User: Which surface of the target, a DUF732 domain-containing protein from Synechococcales, does this nanobody cover?

Target: MRSLRLGLAVVLGLATAFSGSSAIAASALLESVKQNPQVAKSLCAEFRKLNSQGVRSSSPQAIAMVARRQGISPSDAEIVITYVVGLHCPDVR

Starting binder: DVQLVESGGGLVQPGGSLRLSCAASESISSIRLLAWYRQGPGEQRELVAVIISDGTADYADSVKGRFTISRDNAKNMVYLLMSNLRPEDTAVYYCNRDTRGPWGQGTQVTVSS

Structure prediction before any mutation:
Amino acid sequence: MRSLRLGLAVVLGLATAFSGSSAIAASALLESVKQNPQVAKSLCAEFRKLNSQGVRSSSPQAIAMVARRQGISPSDAEIVITYVVGLHCPDVR
Amino acid sequence: DVQLVESGGGLVQPGGSLRLSCAASESISSIRLLAWYRQGPGEQRELVAVIISDGTADYADSVKGRFTISRDNAKNMVYLLMSNLRPEDTAVYYCNRDTRGPWGQGTQVTVSS
């Protein structure tokens, strides 16, 4: 009888799902937000939701959420948060 | 941690001009975003201008066309040139790299006739 050796193929399959992430320069990402106001509106709504849960937009949790959703580094996420909150939703904490 | 020290505030008449300076304790050439904020009496601190490392700048709607942010990496300085000042521009102005702090003392700008 032959044993199945199936563990590693599933893990490698997850690596291919990582293809959408790109290292976007901060200026290029901010320019795309400036040209598409709906992106800023969507992020502002997410930040207000976090605020309702007691989570500030400057928190590590908010930074990690933006980094994950936008496919960018945490340091790029900080830049995006500063820009969006400061210029589009200054009511966000 | 880089320290940012604001200066250049003062009392100015409506329609006047003022240049604020922000001196950094370390090189700012690697700092990707620098900004000016302000806090009026009884108000939350608000962002008024940003500049990123490639020199791209943007402004709050309330100051567009009147304020100009710039950076001088060689001098480790960030500036805010304010023109056509109005009473509602009265605030303590802060320079920072993000909203997390630490915040400096700020520099007071008072626009009054």

Model: It covers a mostly helical patch, with hydrophobic target residues L30, I79, Y83 and L87 beside acidic D76 and E78. All structures and outcomes here are computed predictions, unverified by measurement. Numbering is sequential along each chain, not by an antibody scheme, and each trial mutates the baseline, the best binder so far.

User: I'm considering ordering L33F, I52H, D58E and R100Q together. Is that variant predicted to bind better or worse?

Model: Binder L33 touches target I79 and T82, and I52 touches target S27 and L30. D58 hydrogen-bonds to target Y83, and R100 forms a salt bridge with target E78. Predicted binding is far worse. No reliable pose emerges, but losing charge pairing and hydrophobic packing may contribute.

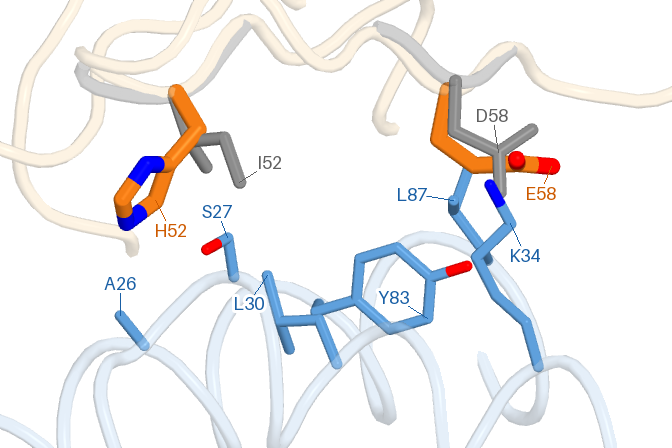
D58E and I52H on the baseline pose (old side chains gray, new orange), with target A26, S27, L30, K34, Y83 and L87 (blue). Dashes in these pictures mark polar contacts in a single prediction; a bond that most other predictions lack is treated as absent in the text.

User: Would you expect V50M, I52Q and D58M to help?

Model: Binder V50 grazes target Y83, D58 bonds to it, and I52 meets target L30. These mutations are expected to hinder engagement. The new placement is uncertain, though methionine is unlikely to replace aspartate's hydrogen bond.

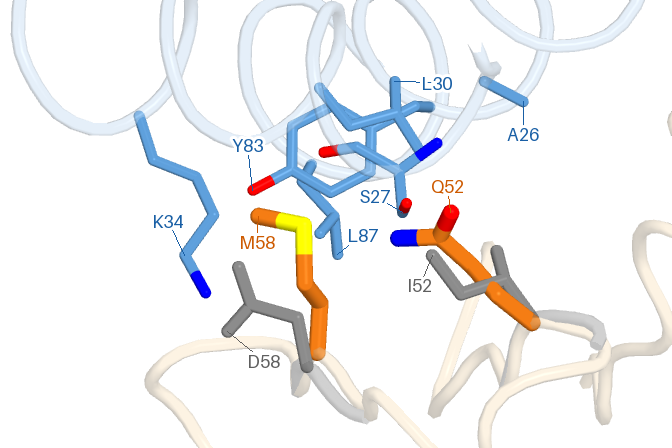
D58M and I52Q on the baseline pose, with target S27, L30, Y83 and L87.

User: Do R32K, L33F, D58E and R100F make a weaker or stronger predicted partner?

Model: Binder R32 pairs with target D76 and touches target S75 and I79; L33, D58 and R100 meet target I79, Y83 and E78, respectively. The prediction is much weaker, without a dependable pose. Phenylalanine cannot keep R100's salt bridge, which may matter.

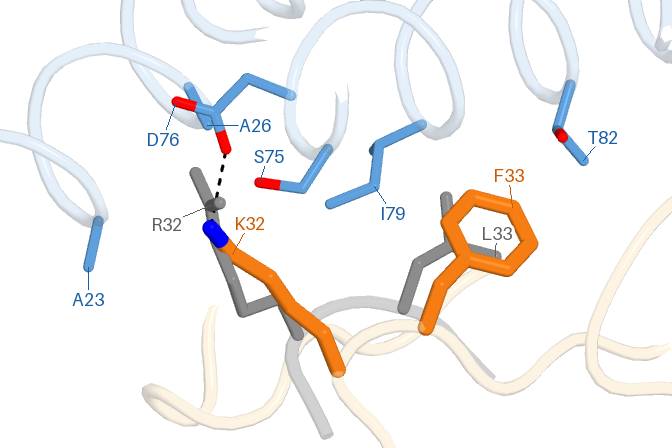
R32K and L33F, with target S75, D76, I79 and T82.

User: V50T, T56V, T99E and R100F: keep or toss?

Model: Binder V50 grazes target Y83, T56 lacks a steady partner, T99 brushes target S58 and T82, and R100 pairs with target E78. Toss; predicted binding worsens sharply. The contacts are unresolved, but a more negative CDR3 loop may repel E78.

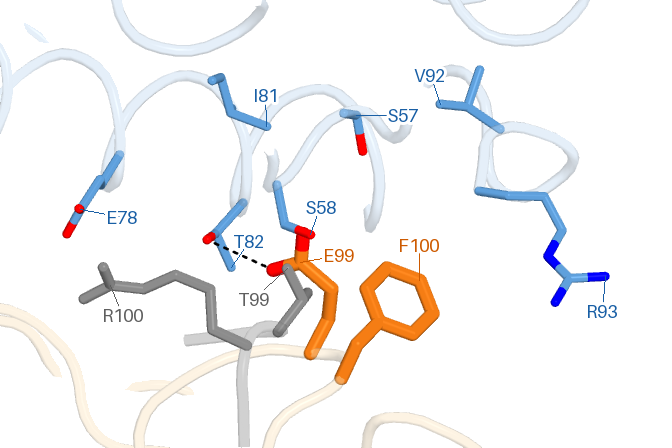
T99E and R100F, with target S58, E78, I81 and T82.

User: Briefly: R32S, T56S, T99Y and R100Y, and binding?

Model: Binder R32 and R100 pair with target D76 and E78, while T56 and T99 touch little. Modelled binding is greatly impaired, with no clear pose. Removing both salt bridges is one possible cause.

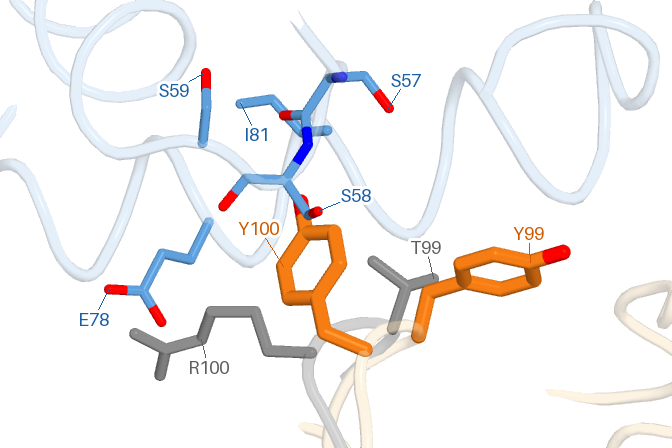
R100Y and T99Y on the baseline pose, with target S58, E78 and I81.

User: Is L33R with I52S and Y59R better, worse or the same?

Model: Binder L33 rests on target I79, I52 on target L30, and Y59 skims target L87. The prediction is worse. The geometry is uncertain, but polar replacements probably suit these hydrophobic partners poorly.

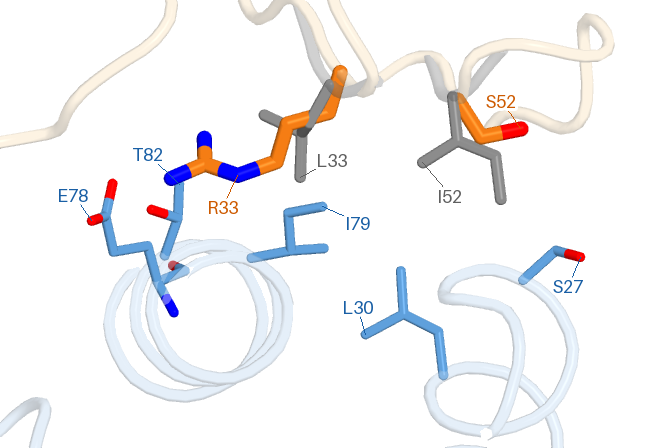
L33R and I52S on the baseline pose, with target S27, L30, I79 and T82.

User: If I order R32I, I52F and D98G, does predicted binding improve or drop?

Model: Binder R32 pairs with target D76, I52 touches target S27 and L30, and D98 sits near the like charge of target E78. Predicted binding improves greatly, making this the baseline.

The pose shifts. I32 lies against target I79, F52 spreads across target L30, K34 and Y83, and G98 just brushes target E78 and T82. The backbones of binder T99 and R100 gain hydrogen bonds to E78, while binder D54 loses its bond to target S27. Removing repulsion plausibly lets CDR3 settle against E78, and the aromatic ring may cover more hydrophobic surface, but no mutation can be credited alone.

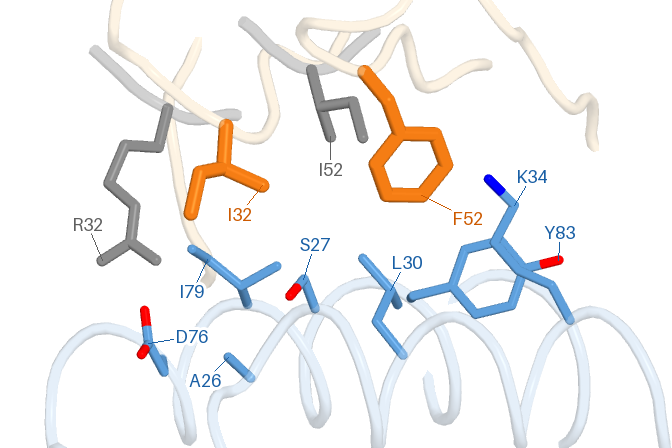
R32I and I52F, with target L30, K34, D76, I79 and Y83.

User: Should L33V, F52V, D58Y and R100H help engagement?

Model: Binder L33 touches target I79 and T82, F52 and D58 share target Y83, and R100 holds target E78. No, they are expected to hinder it severely. In a shifted pose, V33, V52 and Y58 all touch target I79, and H100 bonds to target S58. Giving up the Y83 contacts and E78 salt bridge probably outweighs these replacements.

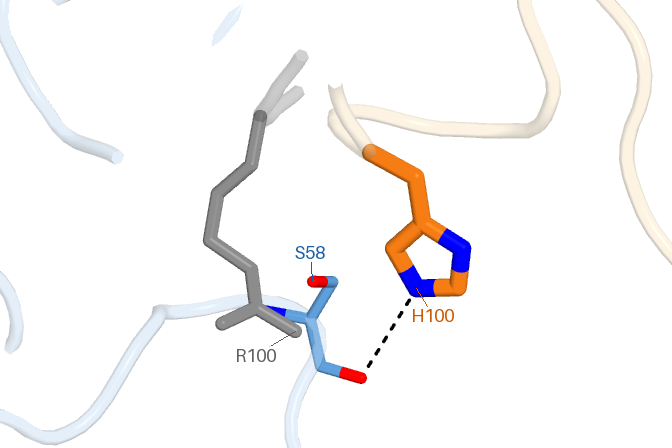
R100H with target S58, the old binder laid onto the new pose.

User: Is the D54T, T56Y, D58L and G98R variant predicted to be weaker or stronger?

Model: Binder D54 grazes target K34, T56 now hydrogen-bonds to it, D58 bonds to target Y83, and G98 skims target E78. Much weaker, the prediction suggests. No trustworthy pose results; both hydrogen bonds may be lost.

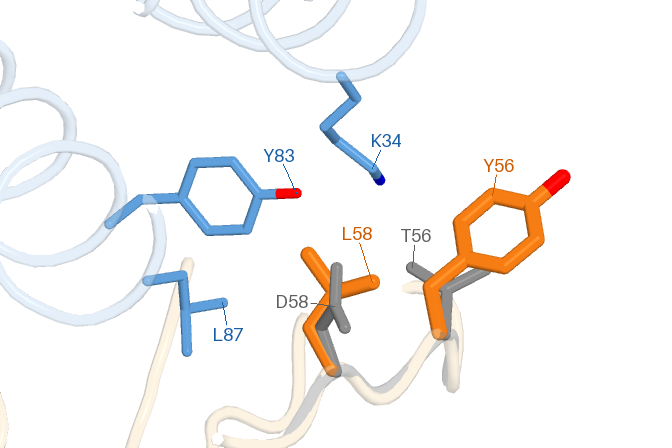
D58L and T56Y on the baseline pose, with target K34, Y83 and L87.

User: Keep or toss L33W, V50L, F52I and T99Y?

Model: Binder L33 meets target I79, V50 and F52 press on target Y83, and T99 nestles against target S58, E78 and T82. Toss; computed binding falls steeply. The placement is unclear, but large rings at 33 and 99 may overfill the interface.

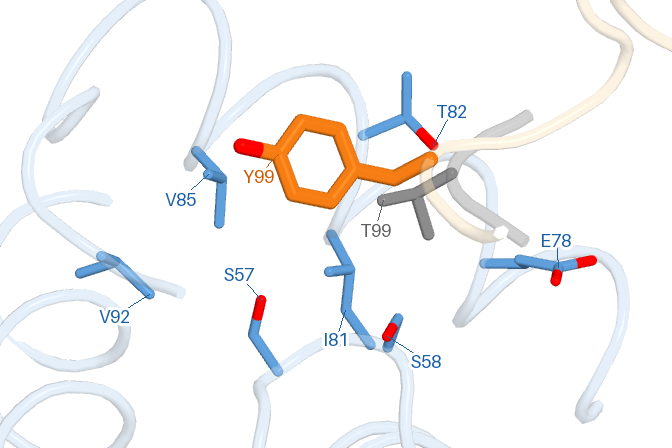
T99Y, with target S58, E78, I81, T82 and V85.

User: In brief, what do L33Q, T56W, D58K and G98L do?

Model: Binder L33 and G98 border target T82, while T56 and D58 bond to target K34 and Y83. The mutations badly impair predicted binding and leave no credible pose. Lost hydrogen bonds or crowding at 98 could be responsible.

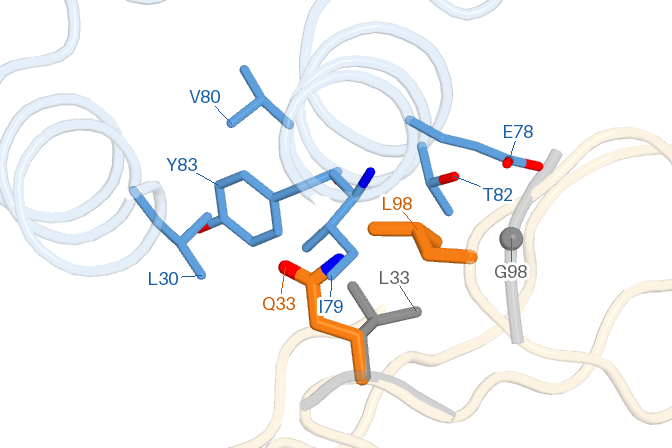
L33Q and G98L on the baseline pose, with target E78, I79, T82 and Y83.

User: Are V50F, D58L and G98Y better, worse or the same as the baseline?

Model: Binder V50 and D58 contact target Y83, and G98 lightly touches target E78 and T82. The prediction is far worse. The contacts are uncertain, though two added rings may simply not fit.

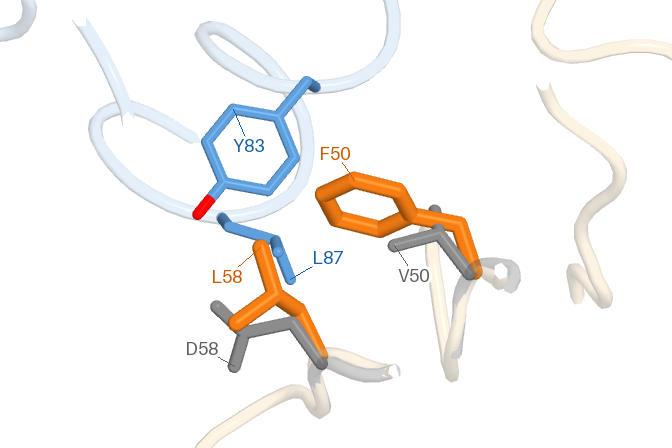
D58L and V50F on the baseline pose, with target Y83 and L87.

User: Before I order V50T, D58Y, Y59W and G98L, does modelled binding rise or drop?

Model: Binder V50 and D58 meet target Y83, Y59 grazes target L87, and G98 grazes target T82. Expected binding drops sharply, without a settled pose. Replacing D58 and enlarging G98 again coincide with a loss, though neither is isolated.

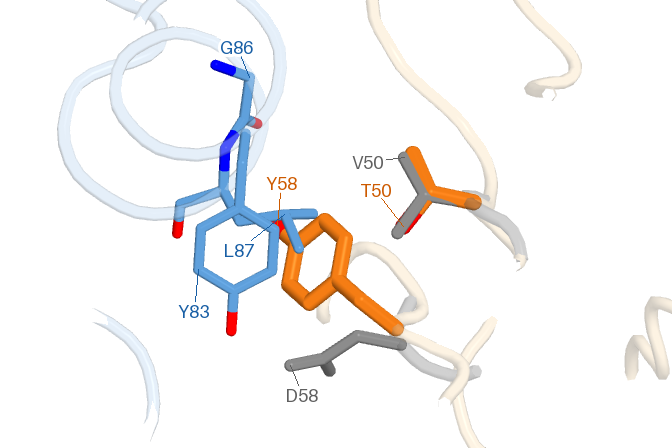
D58Y and V50T on the baseline pose, with target Y83, G86 and L87.

User: Would you expect S29R, S30N, Y59F and T99I to help?

Model: Binder S29 and S30 have no lasting contacts, Y59 skims target L87, and T99 touches target S58, E78 and T82. Yes, they are predicted to help, and all four join the baseline.

I99 reaches target I81 and V85 while keeping the backbone hydrogen bonds to E78 and T82. Binder R29 and N30 still lack steady partners, and F59 only skims L87. Isoleucine is branched like threonine but larger and nonpolar, so better hydrophobic packing is a plausible explanation, although the other mutations may contribute.

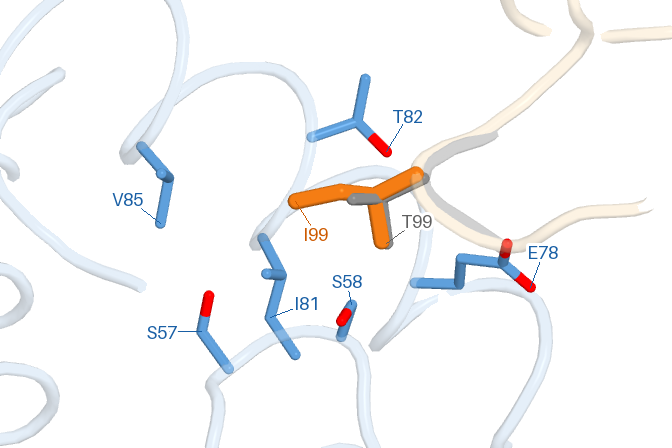
T99I, with target S58, E78, I81, T82 and V85.

User: Is predicted binding weaker or stronger with L33V, T56S and G98N?

Model: Binder L33 rests on target I79 and T82, T56 bonds to target K34, and G98 brushes target E78. The predicted partner is much weaker, its pose unresolved. Valine may lack leucine's reach, or the loop may need glycine's compactness and flexibility.

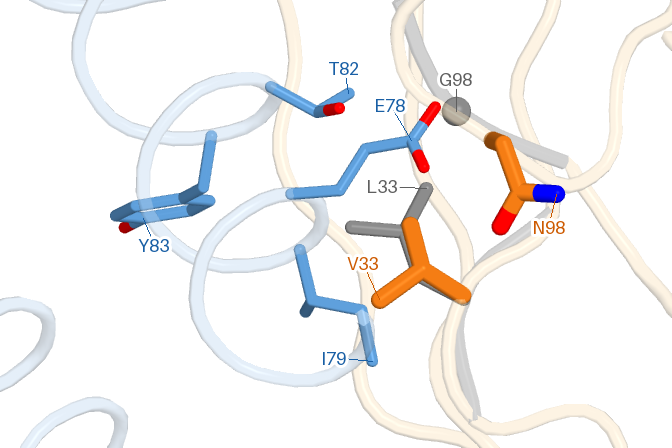
L33V and G98N on the baseline pose, with target E78, I79, T82 and Y83.

User: D58E, F59Y and I99N: keep or toss?

Model: Binder D58 contacts target Y83 and L87, F59 grazes L87, and I99 reaches target I81 and V85. Toss; modelled binding worsens. E58 keeps the Y83 hydrogen bond but leaves L87, N99 retains only target T82, and binder R100 loses its backbone bond to target E78. Polar asparagine probably fills the hydrophobic site poorly.

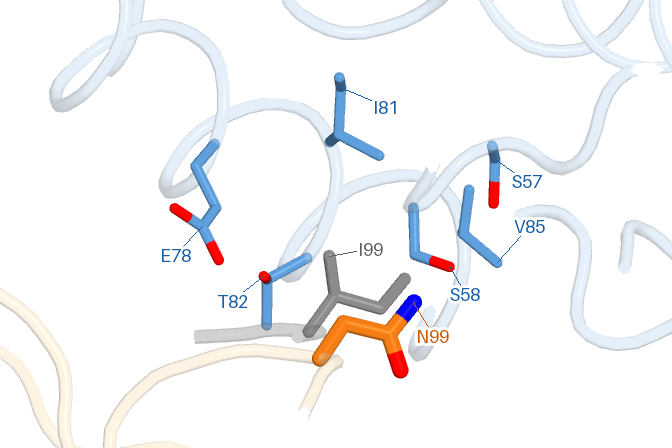
I99N, with target S58, E78, I81, T82 and V85.

User: Briefly, how do V50I, F52L, T56I and R100N affect binding?

Model: Binder V50 and F52 touch target Y83, T56 bonds to target K34, and R100 engages target I63 and E78. Predicted binding suffers greatly. I50 keeps Y83, but L52 touches only target S27 and L30, I56 loses the K34 bond, and N100 bonds to the backbone of target S58. Losing aromatic coverage and the hold on E78 likely contributes.

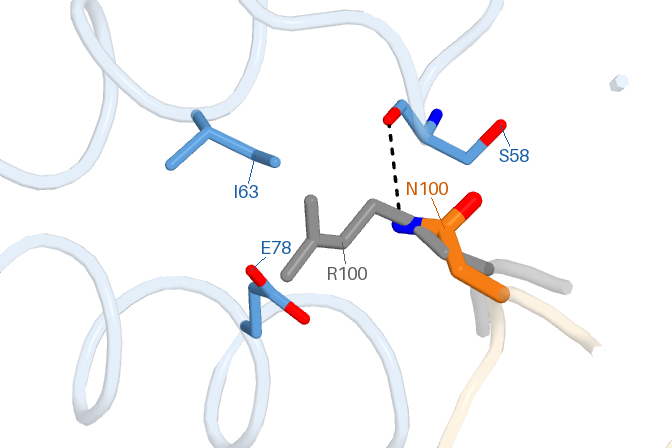
R100N, with target S58, I63 and E78.

User: Better, worse or the same with V50P, F52L, F59W and I99V?

Model: Binder V50 and F52 share target Y83, F59 skims target L87, and I99 reaches target I81 and V85. Far worse, by prediction. P50 adds contact with L87 and W59 still skims it, but L52 keeps only target L30, and V99 loses I81, V85 and its backbone bonds. The smaller side chains at 52 and 99 may underfill their sites.

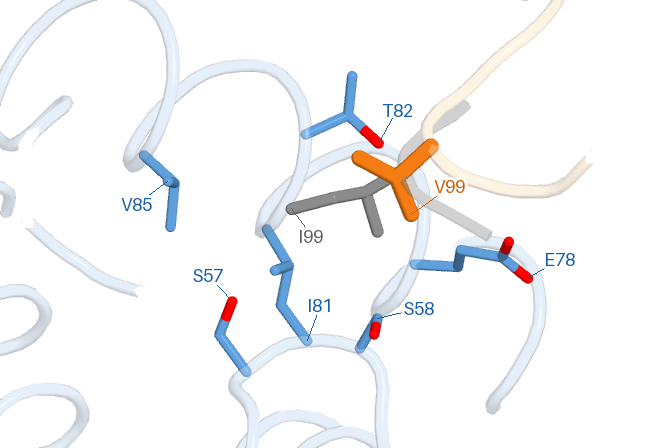
I99V, with target S58, E78, I81, T82 and V85.

User: I might order I32L, D58F and I99D. Is that variant predicted to bind better or worse?

Model: Binder I32 touches target I79, D58 bonds to target Y83, and I99 lies against target I81 and V85. Predicted binding is far worse, with no reliable placement. Aspartate at 99 would put charge beside hydrophobic residues and acidic target E78, a likely mismatch.

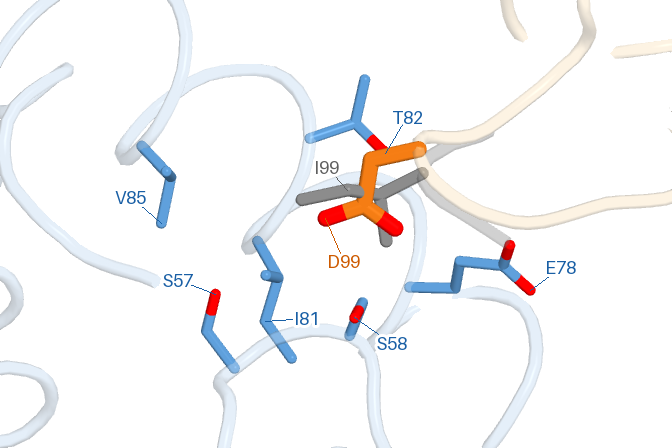
I99D on the baseline pose, with target E78, I81, T82 and V85.

User: Which design is best overall, and what does this target want?

Model: The best carries S29R, S30N, R32I, I52F, Y59F, D98G and T99I. It is predicted to bind far better than the start, with moderate confidence in its interface.

Its sequence: DVQLVESGGGLVQPGGSLRLSCAASESIRNIILLAWYRQGPGEQRELVAVIFSDGTADFADSVKGRFTISRDNAKNMVYLLMSNLRPEDTAVYYCNRGIRGPWGQGTQVTVSS

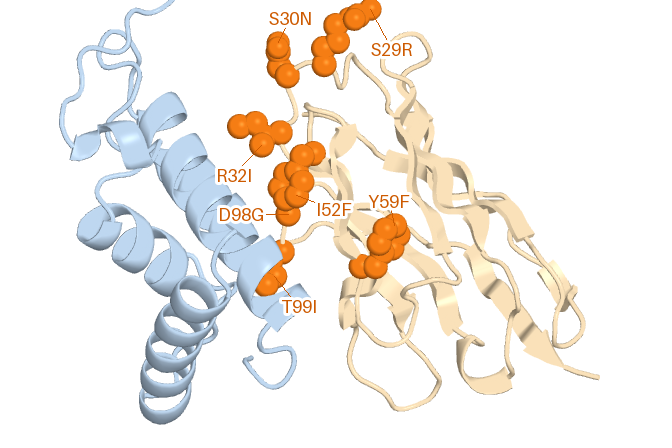
The final complex, with the target pale blue, the binder pale orange and side chains differing from the start as orange spheres.

The predictions favor hydrophobic coverage of the target's helices: binder I32 and L33 on target I79, V50 on target Y83, aromatic F52 across target L30, K34 and Y83, and I99 reaching target I81 and V85. In the framework, binder L47 covers target G86 and L87, and Q44 bonds to target R93. The favored polar pairings are binder T56 with target K34, D58 with target Y83, and positive R100 with target E78, which also bonds to the CDR3 backbone beside a compact G98.

They disfavor negative charge at binder 98 or 99, bulk at 33 or 98, smaller side chains at 52 or 99, and replacing D58 or R100. Because the mutations come in groups, each of these preferences remains an inference.